The starting design was an antibody Fv that sat across a helix and the adjoining loop of its target, a HAD family hydrolase from Actinomycetes. All structures and binding effects described here were computed, and none were measured.

Target: MTFGGGDYRAFAGAGRLLRDMEAGSWALVTANLRRRVEGRFRRLKLPIPPVIVDAESTTRGKPHPEPYLAAATALQVDPARCLVIEDSDSGVSAGIAAGMTVWSVNSSIPPSGSHRHFPALADATADIIRFVG

Starting design: VH: DVQLQESGPSLVKPSQTLSLTCSVTGDSVSRGGWSWIRKFPGNRLEYMGYVGRGEITYYNPSLKSRISITRDTSKNQYYLDLNSVTTEDTATYYCANFALTYWGQGTLVTVSA VL: DIVLTQSPATLSVTPGNSVSLSCRASQSIKKVLHWYQQKSHESPRLLIKYASRSESGIPSRFRGRGRGTRFRLSINSVETEDFGMYFCQQSANGSVTFGGGTKLEIK

Structure prediction before any mutation:
Amino acid sequence: MTFGGGDYRAFAGAGRLLRDMEAGSWALVTANLRRRVEGRFRRLKLPIPPVIVDAESTTRGKPHPEPYLAAATALQVDPARCLVIEDSDSGVSAGIAAGMTVWSVNSSIPPSGSHRHFPALADATADIIRFVG
Amino acid sequence: DVQLQESGPSLVKPSQTLSLTCSVTGDSVSRGGWSWIRKFPGNRLEYMGYVGRGEITYYNPSLKSRISITRDTSKNQYYLDLNSVTTEDTATYYCANFALTYWGQGTLVTVSA
Amino acid sequence: DIVLTQSPATLSVTPGNSVSLSCRASQSIKKVLHWYQQKSHESPRLLIKYASRSESGIPSRFRGRGRGTRFRLSINSVETEDFGMYFCQQSANGSVTFGGGTKLEIK
């Protein structure tokens, strides 16, 4: 399981979902720096991601697949069995290029190429649990 | 169950290309990523790289100029080519899935004049 | 590159006794450290993921712990089937490296 996206503070239900995920079963892929993301997660009282692929972790960013492949490597999970949750066109493109299943959320215009789209993360949580399940 | 089996020559001369095949059963090479790892005399393991969907590859930087990992989905196989070998490339070569949970039995390749 | 240093290189033990194997990383890898066993003439077998998460089917006498730069694999009451090589492996930051191994042998 791999989560991507830039603005994690606005996602309804994210805290409960992330606390229910097993350690080592998910990663955060972000264009931000690790230390900024960890600080933000603490302030929002969210579980610190077990794996963070940040701006300094790779040489090529989204839409290049490198960030998601780095996450899959760290999780040691085949990309073909990974789920990407994304809210951006570049993130969806990166996940697709990595050979992963990609569901888009929280965007005003559904990104092209995602396998499924949900208006909000809360709408996807039951399906996410079933996918990883 | 997924099974992987290495095949290829056991002896290669210096400066030649080492070429190995991994045959996969119980899963499709077209789905997912597939790795090569080697174990040197003295038990040192080195991750060499992988090939995945869309022919996307990762190569260990120490091998980047000499290594090529490719696949043939119609044969359900993937391959290792290591160019310009020296005696320091003598090792047991393993194929494995991306997650490193299924490994082949390994094949010893000796590089010798 | 992240270097993993395993110690001791060889560990001799009488079956029934307990042992602890060490793996040290050259920089923090948080918990992204995995343990493998390789017996003679066999392929590596994944025992522990993420420092402490046992794979399915692994005997409970194998336990991993650690985070950051220091990791240990404990084997309580070593059995004769446990002798062989043990490797740690990290996958942090998109790279994959292995430790030099610890040989567990009968005393």

Numbering is sequential along each chain. Binder residues are marked VH or VL, and unmarked residues belong to the target.

VH F98 lay against A72, T73, V77, D78 and P79. Nearby, Q76 formed hydrogen bonds with VL Y36, VL Q89 and the backbone of VH A99. VL S91 and VL Y50 bonded to the helix backbone, while VL K30 and VL R53 made salt bridges with E38 and E22, respectively.

The first trial, VL S91R in CDR-L3, gave a variant predicted to bind far more weakly than the starting design. The serine had nestled against T73 and Q76 and hydrogen-bonded to the backbone of T73 and A74. The variant could not be placed reliably, but a long, charged arginine probably needed more room than this spot offered.

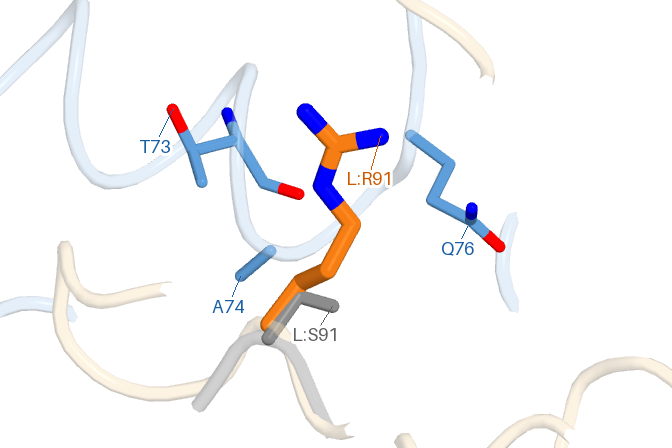
VL S91R beside T73, A74 and Q76, with the old side chain gray, the new one orange and target residues blue. Each close-up shows one of several predicted models, with close polar atoms joined by dashes; the discussion ignores those that don't recur across predictions.

With VH I56K in CDR-H2, predicted affinity fell sharply. The isoleucine had rested on P65, a nonpolar pairing that a charged lysine may suit poorly. No dependable structure emerged to check this.

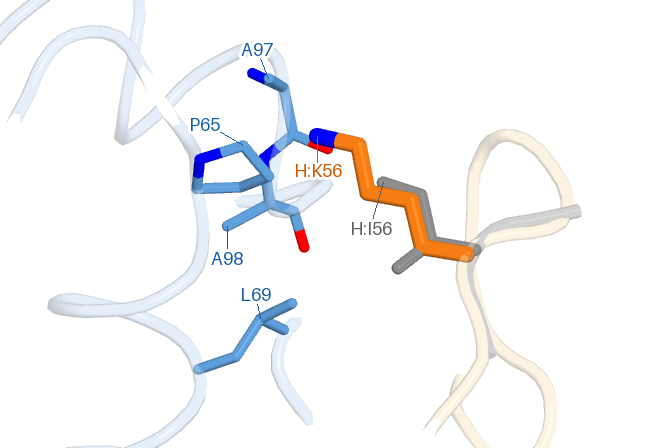
VH I56K laid onto the earlier design's pose, near P65, L69, A97 and A98.

Once VH R31Y was made in CDR-H1, binding was expected to decrease. The arginine had only grazed D78 and A80, and the variant's placement was uncertain, so the contacts did not explain the loss.

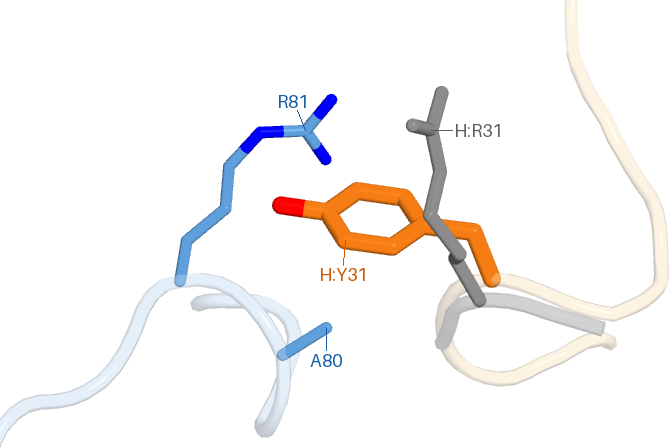
VH R31Y near A80 and R81.

In the next trial, VL S91I appeared strongly unfavorable to predicted binding. Its structure was also unresolved. Isoleucine is uncharged, but it adds branched bulk and lacks a hydroxyl, so it presumably could not replace serine's bonds to the helix.

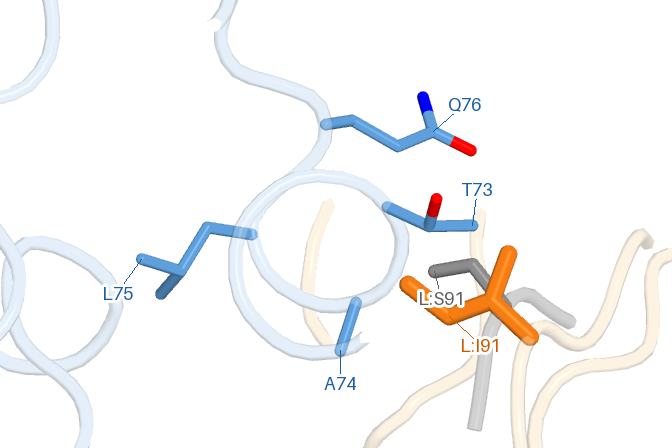
VL S91I laid onto the earlier design's pose, beside T73, A74, L75 and Q76.

VL R53K, in CDR-L2, yielded a binder predicted to be about equivalent to the starting design. Lysine kept the salt bridge with E22 but gave up arginine's hydrogen bond to the A23 backbone, while VL Y50 gained one to the G24 backbone. Either positive side chain seemed to serve, and the arginine stayed.

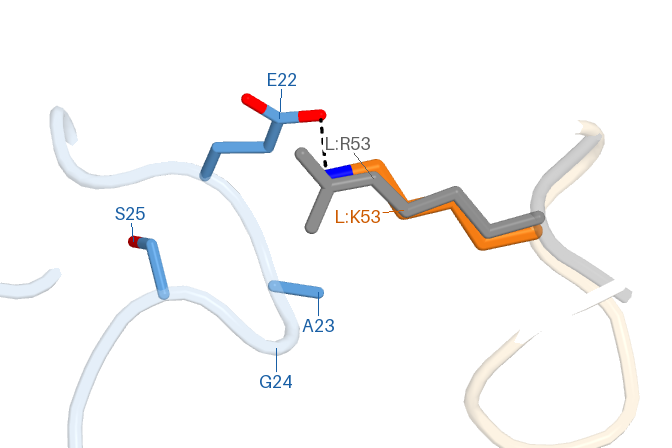
VL R53K near E22, A23, G24 and S25.

The VL G94W variant, altered in CDR-L3, was predicted to bind more strongly than the starting design. Glycine had hardly reached A70 and T73. Tryptophan settled against S57 and A70 and hydrogen-bonded to the S57 backbone, so its broad ring probably filled unused space. Elsewhere, VH I56 gained contact with L69, while VL R53 lost its bond to A23 and VL S91 drew back from T73. This became the best design so far.

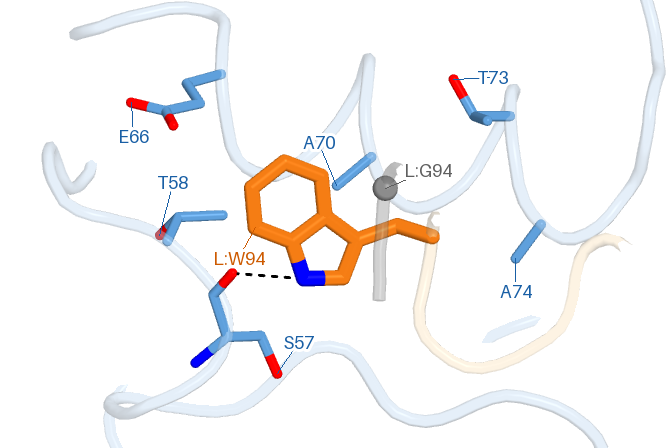
VL G94W among S57, T58, E66, A70, T73 and A74.

With VH G33L in CDR-H1, computed affinity fell below that of the best design so far. The glycine had only skimmed D78 and P79, whereas leucine pressed against P79. That added contact did not explain the decline, and the swap was dropped.

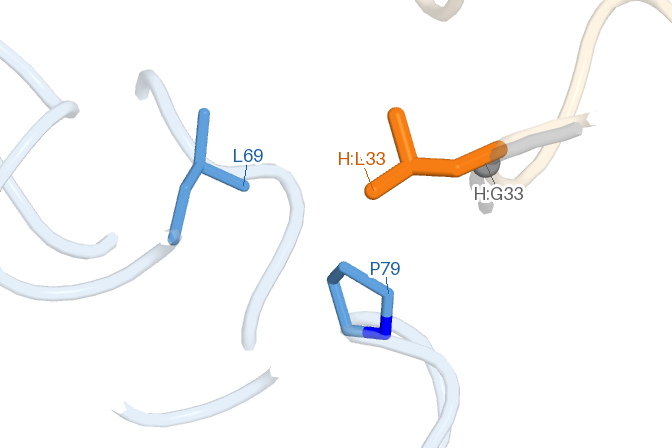
VH G33L near L69 and P79.

Once VL Q89I was introduced in CDR-L3, binding was expected to decrease steeply. The glutamine had hydrogen-bonded to Q76. No reliable placement was found for the variant, but isoleucine cannot make that bond and may have left the enclosed amide of Q76 short of a partner.

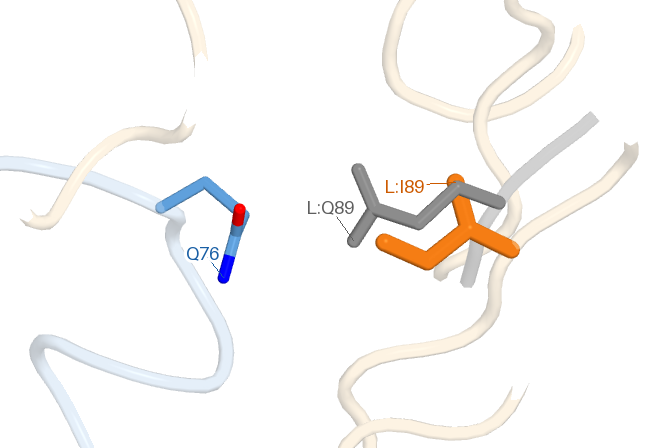
VL Q89I beside Q76.

VH R53Q, in CDR-H2, appeared favorable to predicted binding. Arginine had touched G99 and, in the best design so far, bonded to the I96 backbone. Glutamine kept only the G99 contact, so the contacts did not account for the gain, though a shorter, neutral side chain may cost less to hold against this surface. The swap was carried forward alongside VL G94W.

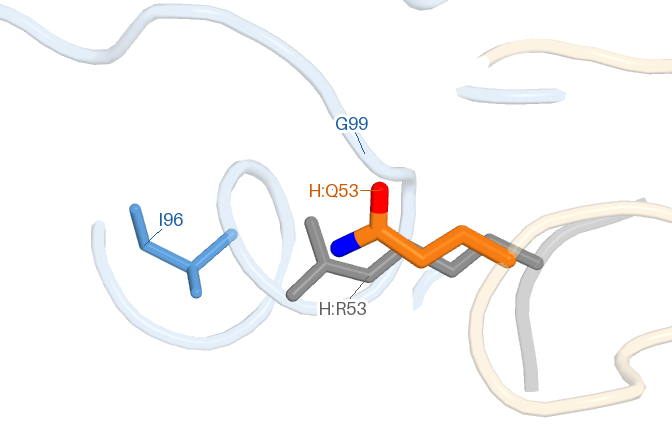
VH R53Q near I96 and G99.

VH F98L, in CDR-H3, yielded a much looser binder in the prediction. Phenylalanine had spanned A72, T73, V77, D78 and P79, while leucine reached only A72 and P79. The bond from the VH A99 backbone to Q76 also disappeared, and new contacts from VL K30 to P49 and P50 apparently did not compensate. This hollow seemed to need the full, flat ring.

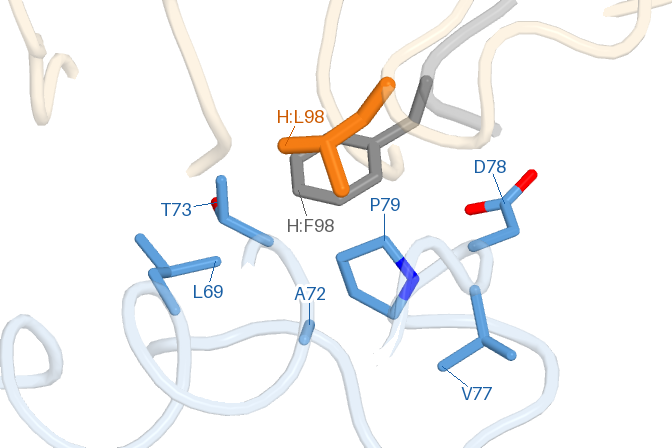
VH F98L among L69, A72, T73, V77, D78 and P79.

The VH G33Y variant was predicted to bind on par with the best design so far. Tyrosine lay against L69, P79 and A98 and bonded to the A98 backbone. The glycine's backbone bond to D78, seen in the best design so far, was lost, and VH A99 made one instead. VH Q53 also traded its G99 contact for a bond to I96. These exchanges may have cancelled out, and glycine was retained. Since tyrosine was tolerated, size alone could not explain the earlier leucine result.

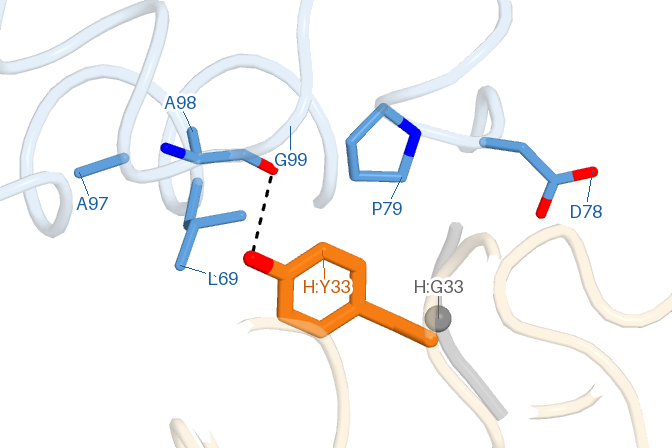
VH G33Y among L69, D78, P79, A97, A98 and G99.

With VH F98Y, predicted affinity dropped heavily, and no trustworthy structure emerged. Tyrosine adds only a hydroxyl to the ring that had lain between A72 and P79. Taken with the leucine result, this suggested a closely fitted site with no space or partner for a polar tip.

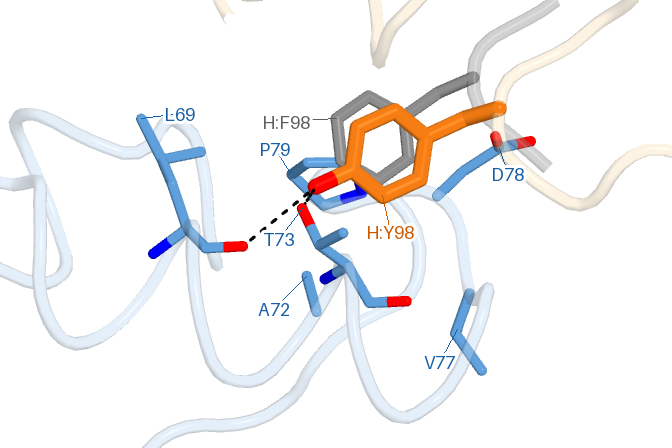
VH F98Y among L69, A72, T73, V77, D78 and P79.

Once VL S91M was tried, binding was expected to decrease greatly, again without a settled structure. Methionine is flexible, but it could not stand in for serine's bonds to the T73 and A74 backbone. Like arginine and isoleucine, it was larger and lacked the hydroxyl, so crowding and lost bonding could not be told apart.

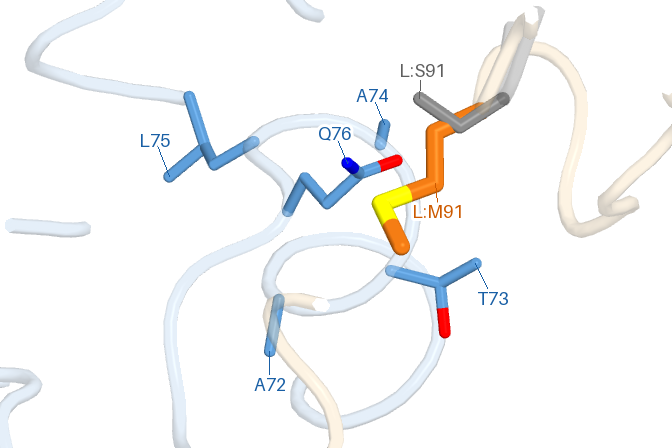
VL S91M laid onto the earlier design's pose, beside A72, T73, A74, L75 and Q76.

VH A99G, in CDR-H3, appeared highly unfavorable to predicted binding. The backbone bond to Q76 survived, but VH Q53 left G99, VL W94 lost its bond to S57, and VH D27 came close to the like-charged D78. Removing the methyl group may have loosened the loop and shifted the whole fit.

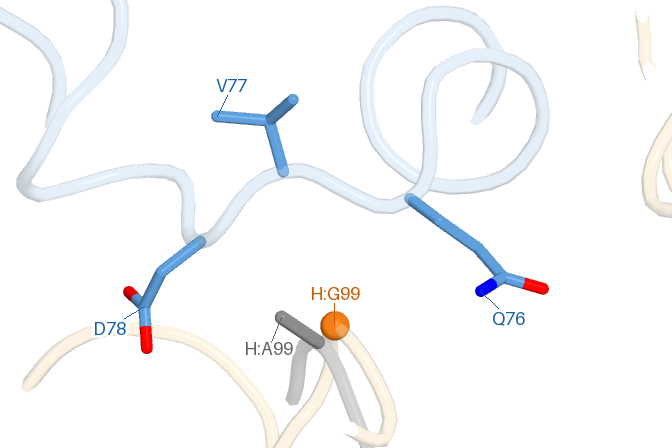
VH A99G near Q76, V77 and D78.

VH R31Y, now applied to the design carrying VL G94W and VH R53Q, yielded a binder predicted to be looser. Both arginine and tyrosine merely brushed A80, although the distant VL W94 lost a contact with V51. The local contacts again offered no explanation. One possibility was that arginine's charge helped near the acidic D78.

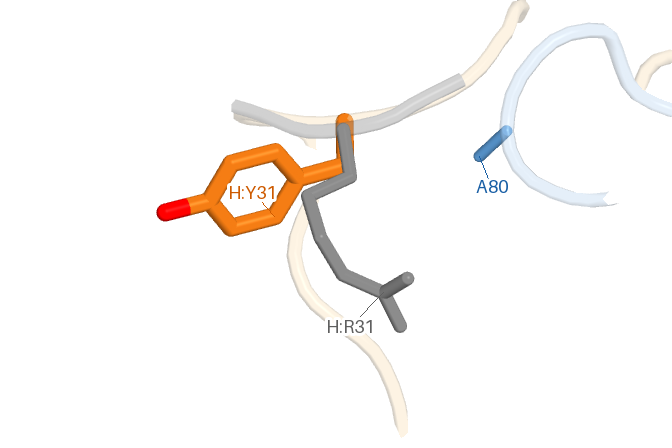
VH R31Y near A80.

The VL Y50I variant, altered in CDR-L2, was predicted to bind about as well as the best design so far. Tyrosine had touched G24 and L75 and bonded to both backbones, whereas isoleucine kept only the G24 contact. VL W94 moved from V51, V53 and S57 toward E66, and VL V32 closed in on A74. The tyrosine's bonds therefore seemed dispensable, but the swap offered no advantage and was not kept.

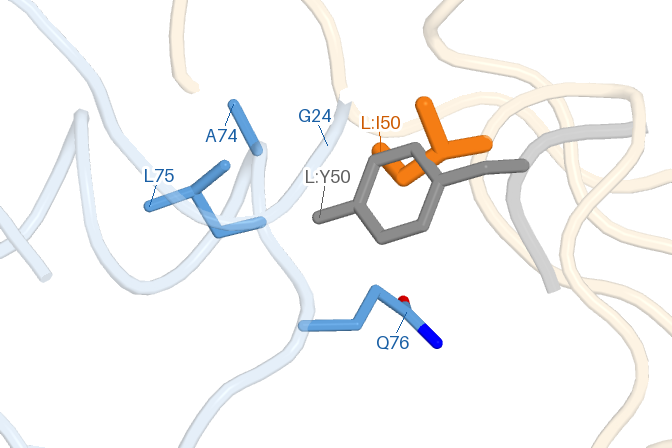
VL Y50I near G24, A74, L75 and Q76.

With VL V32M in CDR-L1, predicted affinity rose. In the best design so far, valine had made only glancing contact with A74. The longer methionine reached V51 on a target strand, probably burying more nonpolar surface, and the swap was kept.

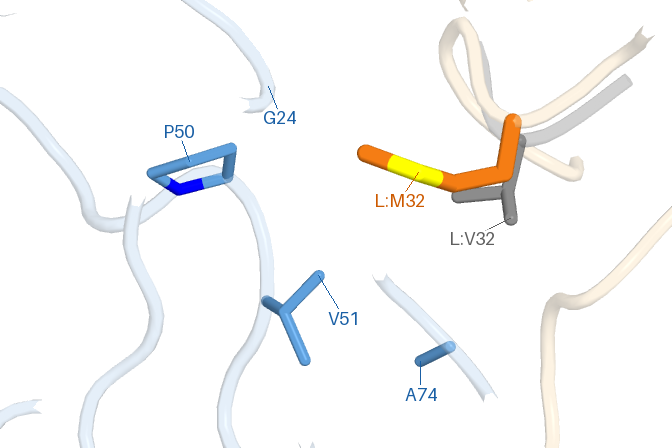
VL V32M near G24, P50, V51 and A74.

The best design overall thus combined VH R53Q with VL V32M/G94W. It was predicted to bind far better than the starting design, with moderate confidence in the modelled interface.

Final design: VH: DVQLQESGPSLVKPSQTLSLTCSVTGDSVSRGGWSWIRKFPGNRLEYMGYVGQGEITYYNPSLKSRISITRDTSKNQYYLDLNSVTTEDTATYYCANFALTYWGQGTLVTVSA VL: DIVLTQSPATLSVTPGNSVSLSCRASQSIKKMLHWYQQKSHESPRLLIKYASRSESGIPSRFRGRGRGTRFRLSINSVETEDFGMYFCQQSANWSVTFGGGTKLEIK

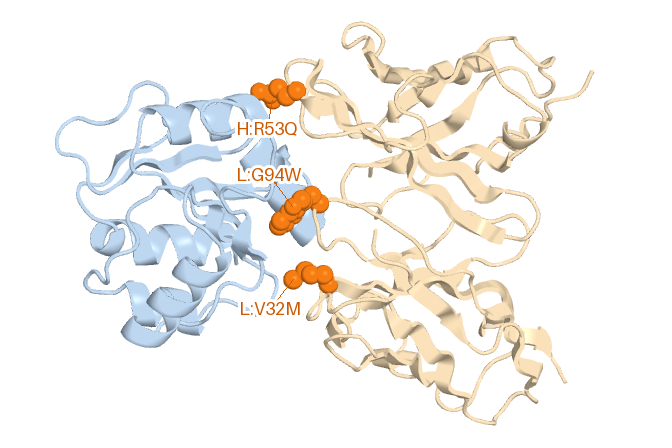
The final complex, with the target pale blue, the binder pale orange and the side chains that differ from the start as orange spheres.

For this target, the predictions favored preserving a closely fitted core around A72 to P79. That meant phenylalanine at VH 98, alanine at VH 99, a small hydroxyl-bearing serine at VL 91 and a polar partner for Q76 at VL 89, with nonpolar isoleucine at VH 56 against P65 and L69.

The predicted gains lay around that core: a large aromatic at VL 94 covering V51, V53, S57, A70 and A74, a long nonpolar side chain at VL 32 reaching V51, and neutral glutamine at VH 53 beside G99. Either arginine or lysine served at VL 53 opposite E22, and VL 50 tolerated isoleucine. The predictions argued against bulk at VL 91, a smaller or hydroxylated replacement for VH F98, glycine at VH 99, isoleucine at VL 89, lysine at VH 56, tyrosine at VH 31 and leucine at VH 33. Added contacts alone did not ensure better predicted binding.